# Substitutions in a minibinder against 4-hydroxybenzoyl-CoA thioesterase

The target is 4-hydroxybenzoyl-CoA thioesterase from Alphaproteobacteria.

Target sequence: MAHLMTVDVTFGDCDPAGIVFYPNIFRWMDAGFQKLLRPLGGHQKLCRDLDSLGLGLADAQAQFRSTIRDGDLLELHVSVEKWSARSVTLAYEGRVGERLAFEGREVRCLFIRGKDGIVAGDMNAFRERLEKAE

Starting binder sequence: GFFFDFSLLFFPFPVRFSRDGDDYFVDVDDRRLRFSPRDFGRTKDVELRDGNDRFRVSVRFERNGSFPSISIRLTDSDRDRRFNLN

Modelled complex:
Amino acid sequence: MAHLMTVDVTFGDCDPAGIVFYPNIFRWMDAGFQKLLRPLGGHQKLCRDLDSLGLGLADAQAQFRSTIRDGDLLELHVSVEKWSARSVTLAYEGRVGERLAFEGREVRCLFIRGKDGIVAGDMNAFRERLEKAE
Amino acid sequence: GFFFDFSLLFFPFPVRFSRDGDDYFVDVDDRRLRFSPRDFGRTKDVELRDGNDRFRVSVRFERNGSFPSISIRLTDSDRDRRFNLN
């Protein structure tokens, strides 16, 4: 399942040279994931429904391929790459027109408060809801 | 330096980014990691606790031509393997 989020890049996203400041890539990937949760009522509501502290990160990585500049229209493609019992892997591609600007990947868990600390919960609870809404 | 008011949540550990000159900074919870140009290719670890559990957050910057590759991973670094993501 692939989803598209667009970003009109402005100078506020950039360093003084008008080149996107790199942490925005992580901000945009996170925003893309959060938008998948909109039909489920958003991150906070979903986590309340699932008795979770959060659909948080266990792994995040980004490979930059080309510059993104002030005024670019960035197209971020978000997809689920893999479901596991206790995690989901998300794949991200950021494009400006046909040019690949970055690739990213995140592993997320449904973090829950267990008796002796935080554990990764059963991902099927999230998977079923996401697939039903799509 | 250039500061960025956003955090990624490696729950419950927030991860934040900043840069000053040629140095990249990654704050894992209340611990600051510094990556100068000479640190690219090296993994740096932060050991963290939540209750009785021990965790490790590993951060690595690599140079891939003119552009960096950045990896951040949370692992269960100790007993019980209760938090196994593999």

All structures and binding changes here are computed predictions, not measurements.

## 1. L8K+R82K

In the starting binder, our first reference, strand residue L8 rests against target F26 and L57, and loop residue R82 against target V119. Does L8K+R82K sacrifice binding strength?

Prediction: Yes, severely, and the reference stays. The mutant has no reliable bound arrangement. Placing a charged lysine against hydrophobic side chains is a plausible cause, though R82K may contribute.

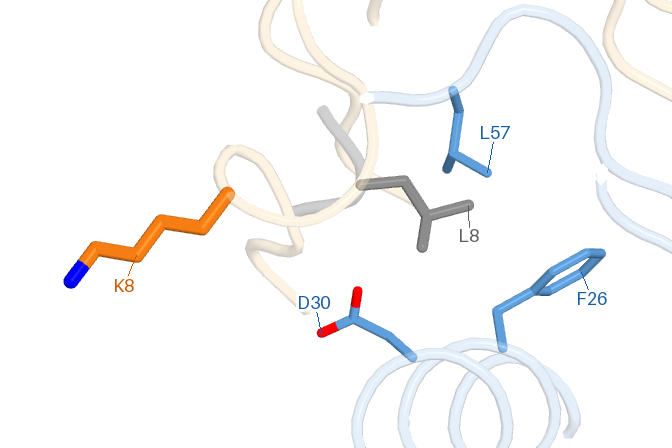
L8K, laid onto the reference pose near target F26, D30 and L57, with the old side chain gray, the new one orange and target residues blue. The close-ups each come from a single predicted structure, whose polar contacts are dashed; the description keeps to bonds found in a majority of the models.

## 2. D53E+S71R

Binder D53 only grazes target D116, G117 and I118, as S71 does target A60 and Q61. Does D53E+S71R weaken or strengthen binding?

Prediction: It strengthens binding, and the mutant becomes the reference. Binder R71 forms a salt bridge with target D59 and lies against Q61, while E53 remains peripheral. Arginine's reach and charge probably help, although the substitutions are not tested separately.

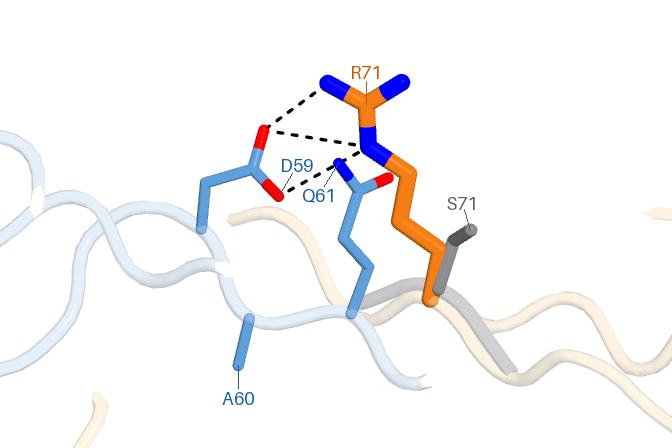
S71R with target D59, A60 and Q61.

## 3. R73Q+L74F

Binder R73 lies against target D59. Its strand neighbour L74 touches target A58 and hydrogen-bonds to it, backbone to backbone. Would swapping the reference for R73Q+L74F improve our hit?

Prediction: No, it is a large setback. Both positions keep their contacts, but binder L8 loses target L57, and binder F10 loses A58 and D59. The bulkier ring may crowd the adjacent strand, and removing positive charge near D59 could also hurt.

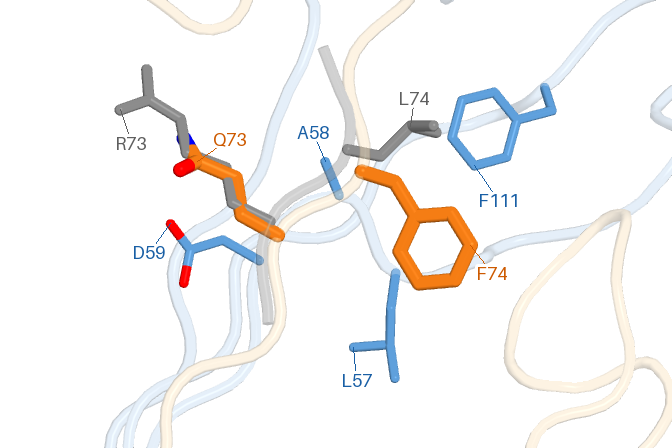
R73Q+L74F with target L57, A58, D59 and F111.

## 4. F11G+E53D+F67R

Binder loop residue F11 touches target L53 and F111, E53 skims D116 and G117, and F67 covers F64, R65 and S66. Is my colleague right to expect poorer binding from F11G+E53D+F67R?

Prediction: No, it binds more strongly and becomes the reference. Binder G11 pairs its backbone with target L57, the restored D53 hydrogen-bonds to the backbone of I118, and R67 to that of R65. Glycine's flexibility may allow closer strand pairing, but its share of the gain is unknown.

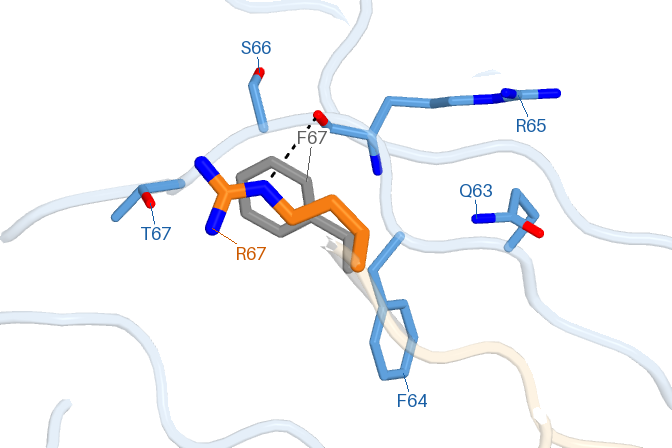
F67R with target Q63, F64, R65, S66 and T67.

## 5. G11D+F83L

Binder G11 has that backbone bond to target L57, and loop residue F83 sits against target F111 and V119. Is G11D+F83L worth synthesizing for tighter binding?

Prediction: No, it probably binds far worse, and no dependable pose emerges. Aspartate brings charge into hydrophobic surroundings, while leucine offers less surface than phenylalanine. Either could be responsible.

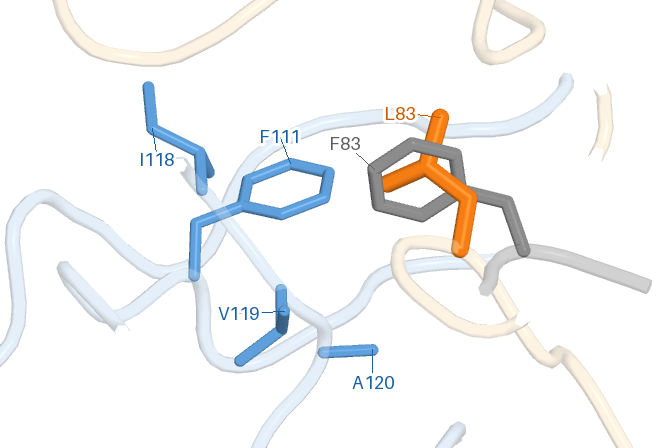
F83L with target F111, I118, V119 and A120.

## 6. F4S+P68I

Binder loop residue F4 has no lasting target contact in the reference. Binder P68 touches target F64 and pairs with its backbone. Claim: F4S+P68I is the better binder. Agree or disagree?

Prediction: Agree, and it becomes the reference. Binder S4 and F6 now touch target P23, while I68 keeps proline's contacts. A smaller residue may let the loop settle against the target helix. The gain comes despite binder R67 now lying near the like-charged target R65.

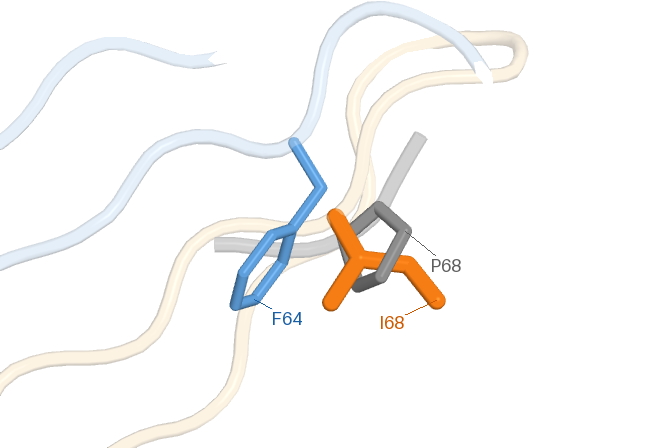
P68I with target F64.

## 7. R67F+I68P

Binder R67 lies against target R65, and I68 pairs with target F64. Does restoring the original residues through R67F+I68P sacrifice binding strength?

Prediction: No, strength is preserved, and the reference stays. Binder F67 spreads over target F64 through T67, and P68 keeps the pairing and adds a hydrogen bond to Q63. This end of the strand seems to accept either pair.

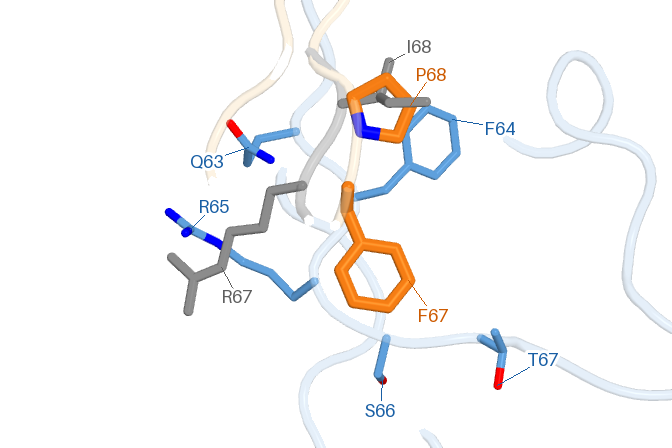
R67F+I68P with target Q63, F64, R65, S66 and T67.

## 8. F2M+L9R+F17R

Binder F2 touches target D15, P16 and F21, and L9 pairs with the backbone of target L57. Binder strand residue F17 meets target Y22, P23 and F26. Does F2M+L9R+F17R weaken or strengthen binding?

Prediction: It weakens binding greatly. The binder shifts, and none of the new residues holds a stable contact. Replacing a ring with a charge against the aromatic helix face makes F17R a likely culprit, though L9R could also disrupt the strand.

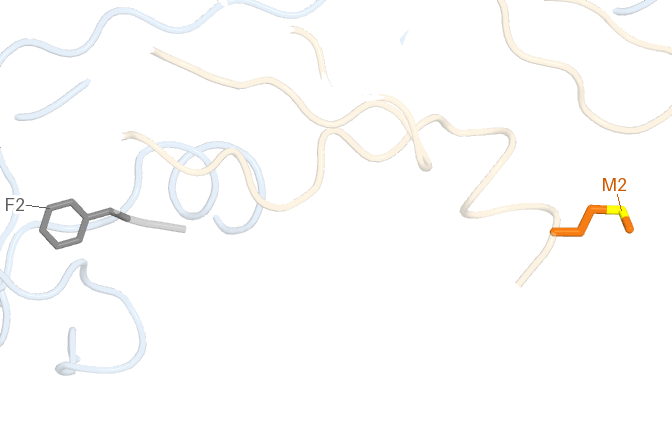
F2M, with the old binder laid onto the new pose and no target residue close enough to draw.

## 9. F10L+F61R+F83W

Binder F10 stretches along target L57 through A60, F61 brushes target Y22, and F83 meets target F111. Would swapping the reference for F10L+F61R+F83W improve our hit?

Prediction: No, it is a major setback. Binder L10 reaches only target L57 and A58, and R61 makes no steady contact. W83 adds target V119, A120 and a backbone bond to I118, yet binder L74 loses F111. Reduced strand coverage, or arginine disturbing the binder's fold, may outweigh the additions.

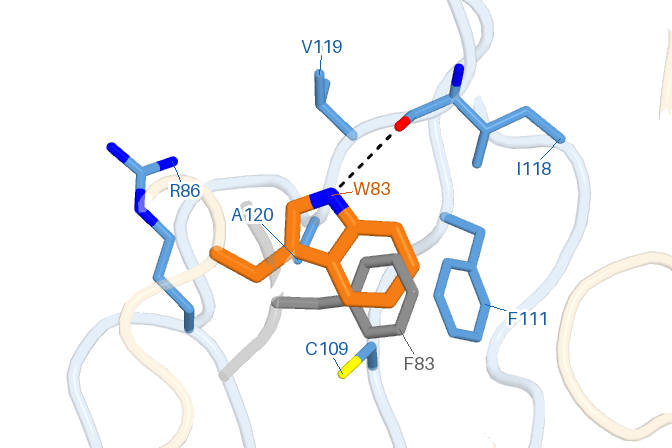
F83W with target R86, C109, F111, I118, V119 and A120.

## 10. F2D+S69A

Binder F2 lies on target D15, P16 and F21, and S69 on target Q63. My colleague expects F2D+S69A to bind more poorly than the reference. Is that so?

Prediction: No, binding is comparable, and the reference stays. Binder A69 still touches target Q63. D2 lets go, but binder F3 reaches target C14 and F21, perhaps compensating.

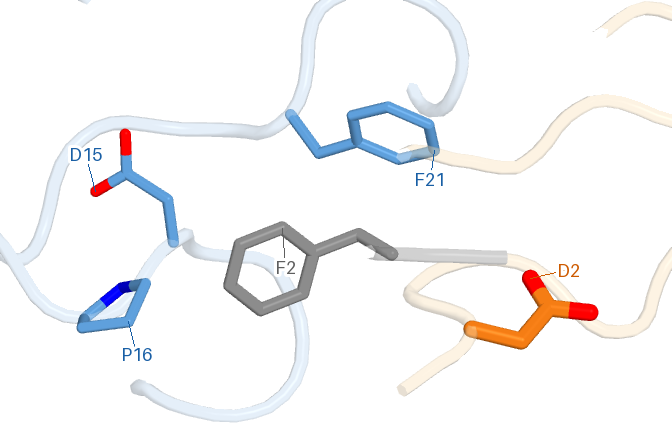
F2D with target D15, P16 and F21.

## 11. L8M+R19Y+L74V

Binder L8 contacts target F26 and L57, and R19 grazes target F21. Binder L74 pairs with target A58 and touches F111. Is L8M+R19Y+L74V worth synthesizing for tighter binding?

Prediction: No, it probably binds worse. Binder M8 keeps leucine's partners and Y19 settles against target F21 and Y22, but V74 no longer reaches F111. Binder F2 also loses target D15 and P16. Valine may be too short, though the loss cannot be assigned to it alone.

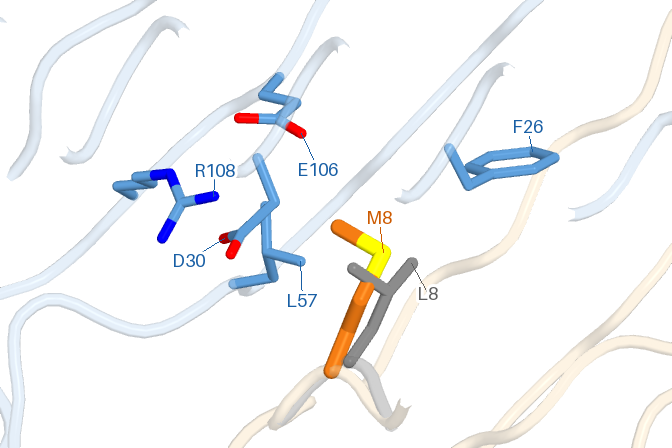
L8M with target F26, D30, L57, E106 and R108.

## 12. F2Y+I68M

Binder F2 touches target D15, P16 and F21, and I68 touches and pairs with target F64. Claim: F2Y+I68M binds better than the reference. Agree or disagree?

Prediction: Disagree, it is about equal, and the reference stays. Binder Y2 retains target P16 and F21, while M68 keeps F64 and adds Y22. Both substitutions largely conserve the chemistry, which may explain the tie.

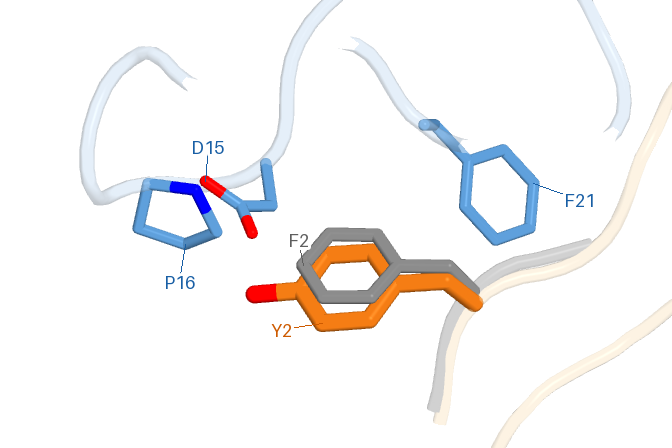
F2Y with target D15, P16 and F21.

## 13. F3V+S69N

Binder F3 makes only glancing contact with target F21, and S69 lies against target Q63. Does F3V+S69N sacrifice binding strength?

Prediction: No, strength holds, and neither substitution is kept. Binder V3 and N69 have the same partners as before, suggesting that these positions ask little of their side chains.

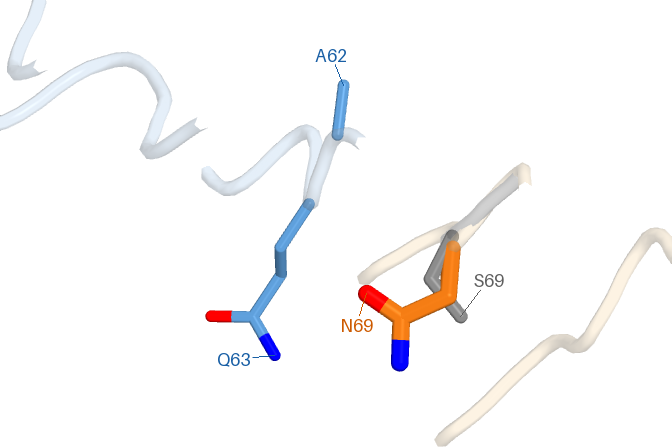
S69N with target A62 and Q63.

## 14. L9M+I68V+R82H

Binder L9 and I68 pair with the backbones of target L57 and F64. Binder R82 touches target V119 and hydrogen-bonds to the backbone of D116. Does L9M+I68V+R82H weaken or strengthen binding?

Prediction: Neither, so the reference stays. Binder M9 and V68 preserve the pairing, and V68 also reaches target Y22. H82 loses arginine's contacts, which therefore look dispensable. That points toward L8K as the problem in mutant 1.

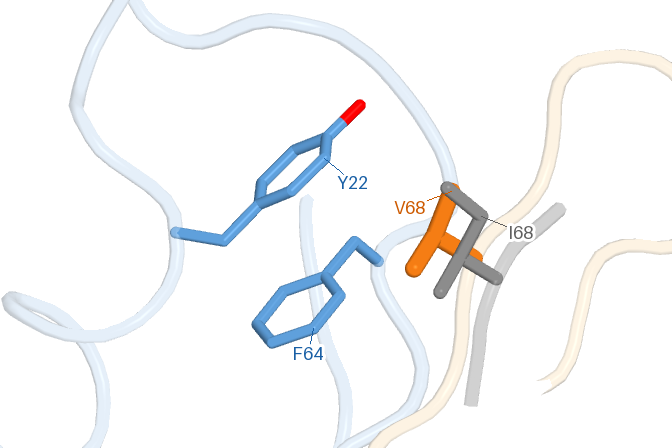
I68V with target Y22 and F64.

## 15. F61Y+R67Y

Binder F61 just reaches target Y22, and R67 sits beside target R65. Would swapping the reference for F61Y+R67Y improve our hit?

Prediction: No, it is a lateral change. Binder Y61 hydrogen-bonds to target Y22, and Y67 covers Q63, F64 and R65 without charge repulsion. The contacts do not explain the lack of a gain.

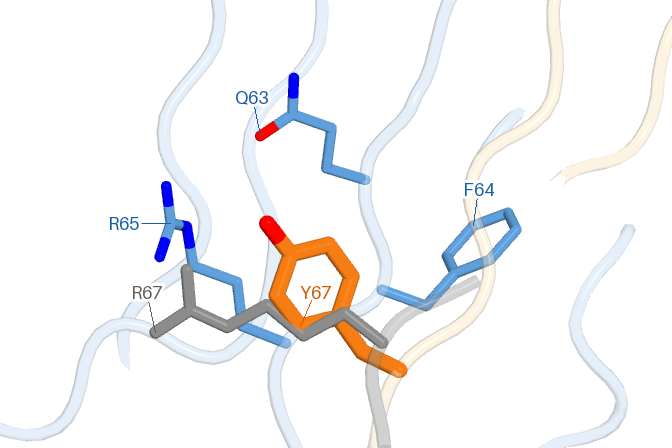
R67Y with target Q63, F64 and R65.

## 16. F2I+L9V

Binder F2 rests on target D15, P16 and F21, while L9 bonds to target L57 through its backbone. Is my colleague right that F2I+L9V should bind more poorly?

Prediction: No, binding is similar, and the reference stays. Binder I2 disengages, again suggesting that this contact is optional. V9 keeps the backbone bond, as expected of a residue well suited to strands.

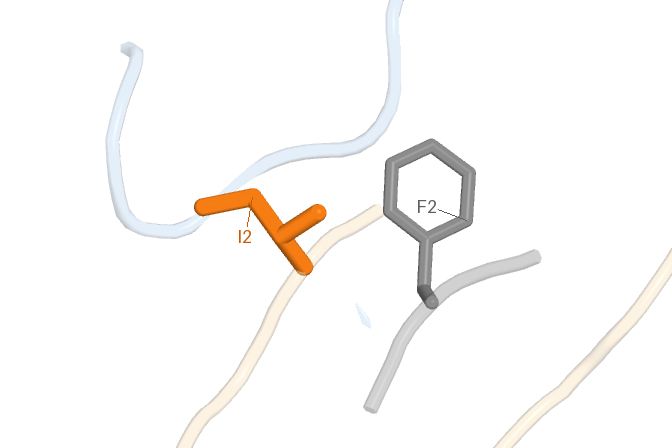
F2I, with the old binder laid onto the new pose and no target residue near enough to show.

## 17. R19L+R71Y

Binder R19 skims target F21, and R71 touches target Q61 and forms a salt bridge with D59. Is R19L+R71Y worth synthesizing for tighter binding?

Prediction: Probably not, as binding looks unchanged, and the reference stays. Binder L19 remains peripheral and Y71 keeps target Q61. Binder R73 takes over the salt bridge to D59, so either arginine can apparently serve.

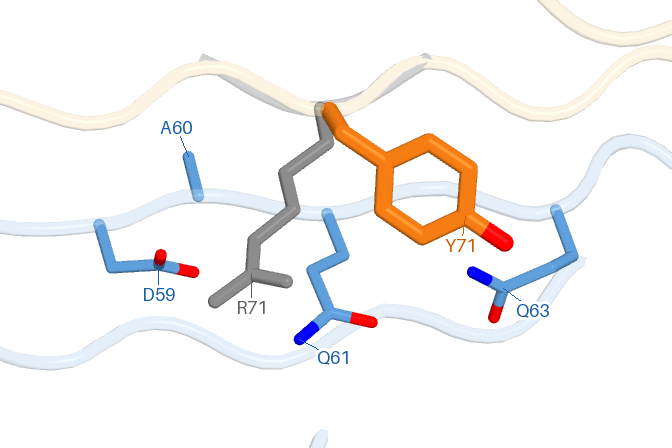
R71Y with target D59, A60, Q61 and Q63.

## The best design and what the target favors

Mutant 6 is the best overall, carrying F4S+F11G+F67R+P68I+S71R. It has a confidently modelled interface and is predicted to bind far better than the starting design.

Final binder sequence: GFFSDFSLLFGPFPVRFSRDGDDYFVDVDDRRLRFSPRDFGRTKDVELRDGNDRFRVSVRFERNGSRISIRIRLTDSDRDRRFNLN

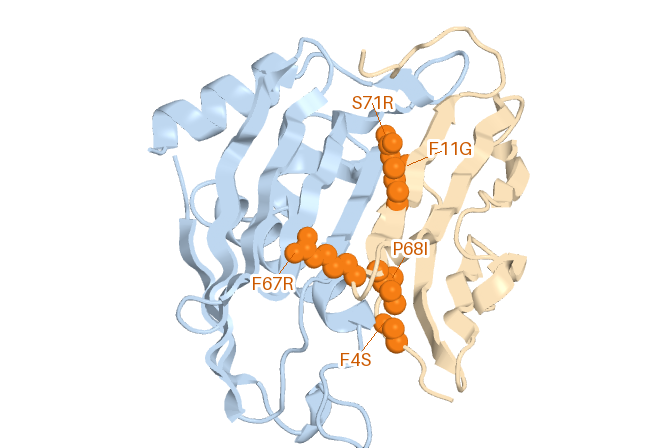
The whole final complex, with the target pale blue, the binder pale orange and side chains that differ from the start as orange spheres.

The predictions favor backbone pairing along the target's strand: binder 9 and 11 with target L57, and binder 74, 72, 70 and 68 with target A58, A60, A62 and F64. Glycine suits binder position 11, and leucine, methionine or valine suits position 9.

They also favor hydrophobic side chains around that pairing. Binder L8, F17 and I70 cover the target helix at Y22, P23 and F26, F10 lies along L57 through A60, and L74 and F83 meet F111. An arginine at binder 71 or 73 complements target D59, and serine at 4 belongs to an improved design. Binder positions 2, 3, 67, 68, 69 and 82 tolerate variety, and extra contacts there need not raise predicted affinity.

The changes to avoid are charges at binder 8, 9, 11, 17 or 61 and size changes at 10, 74 or 83. Each appears only in mutants predicted to bind worse, though always alongside other substitutions, so individual blame remains an inference.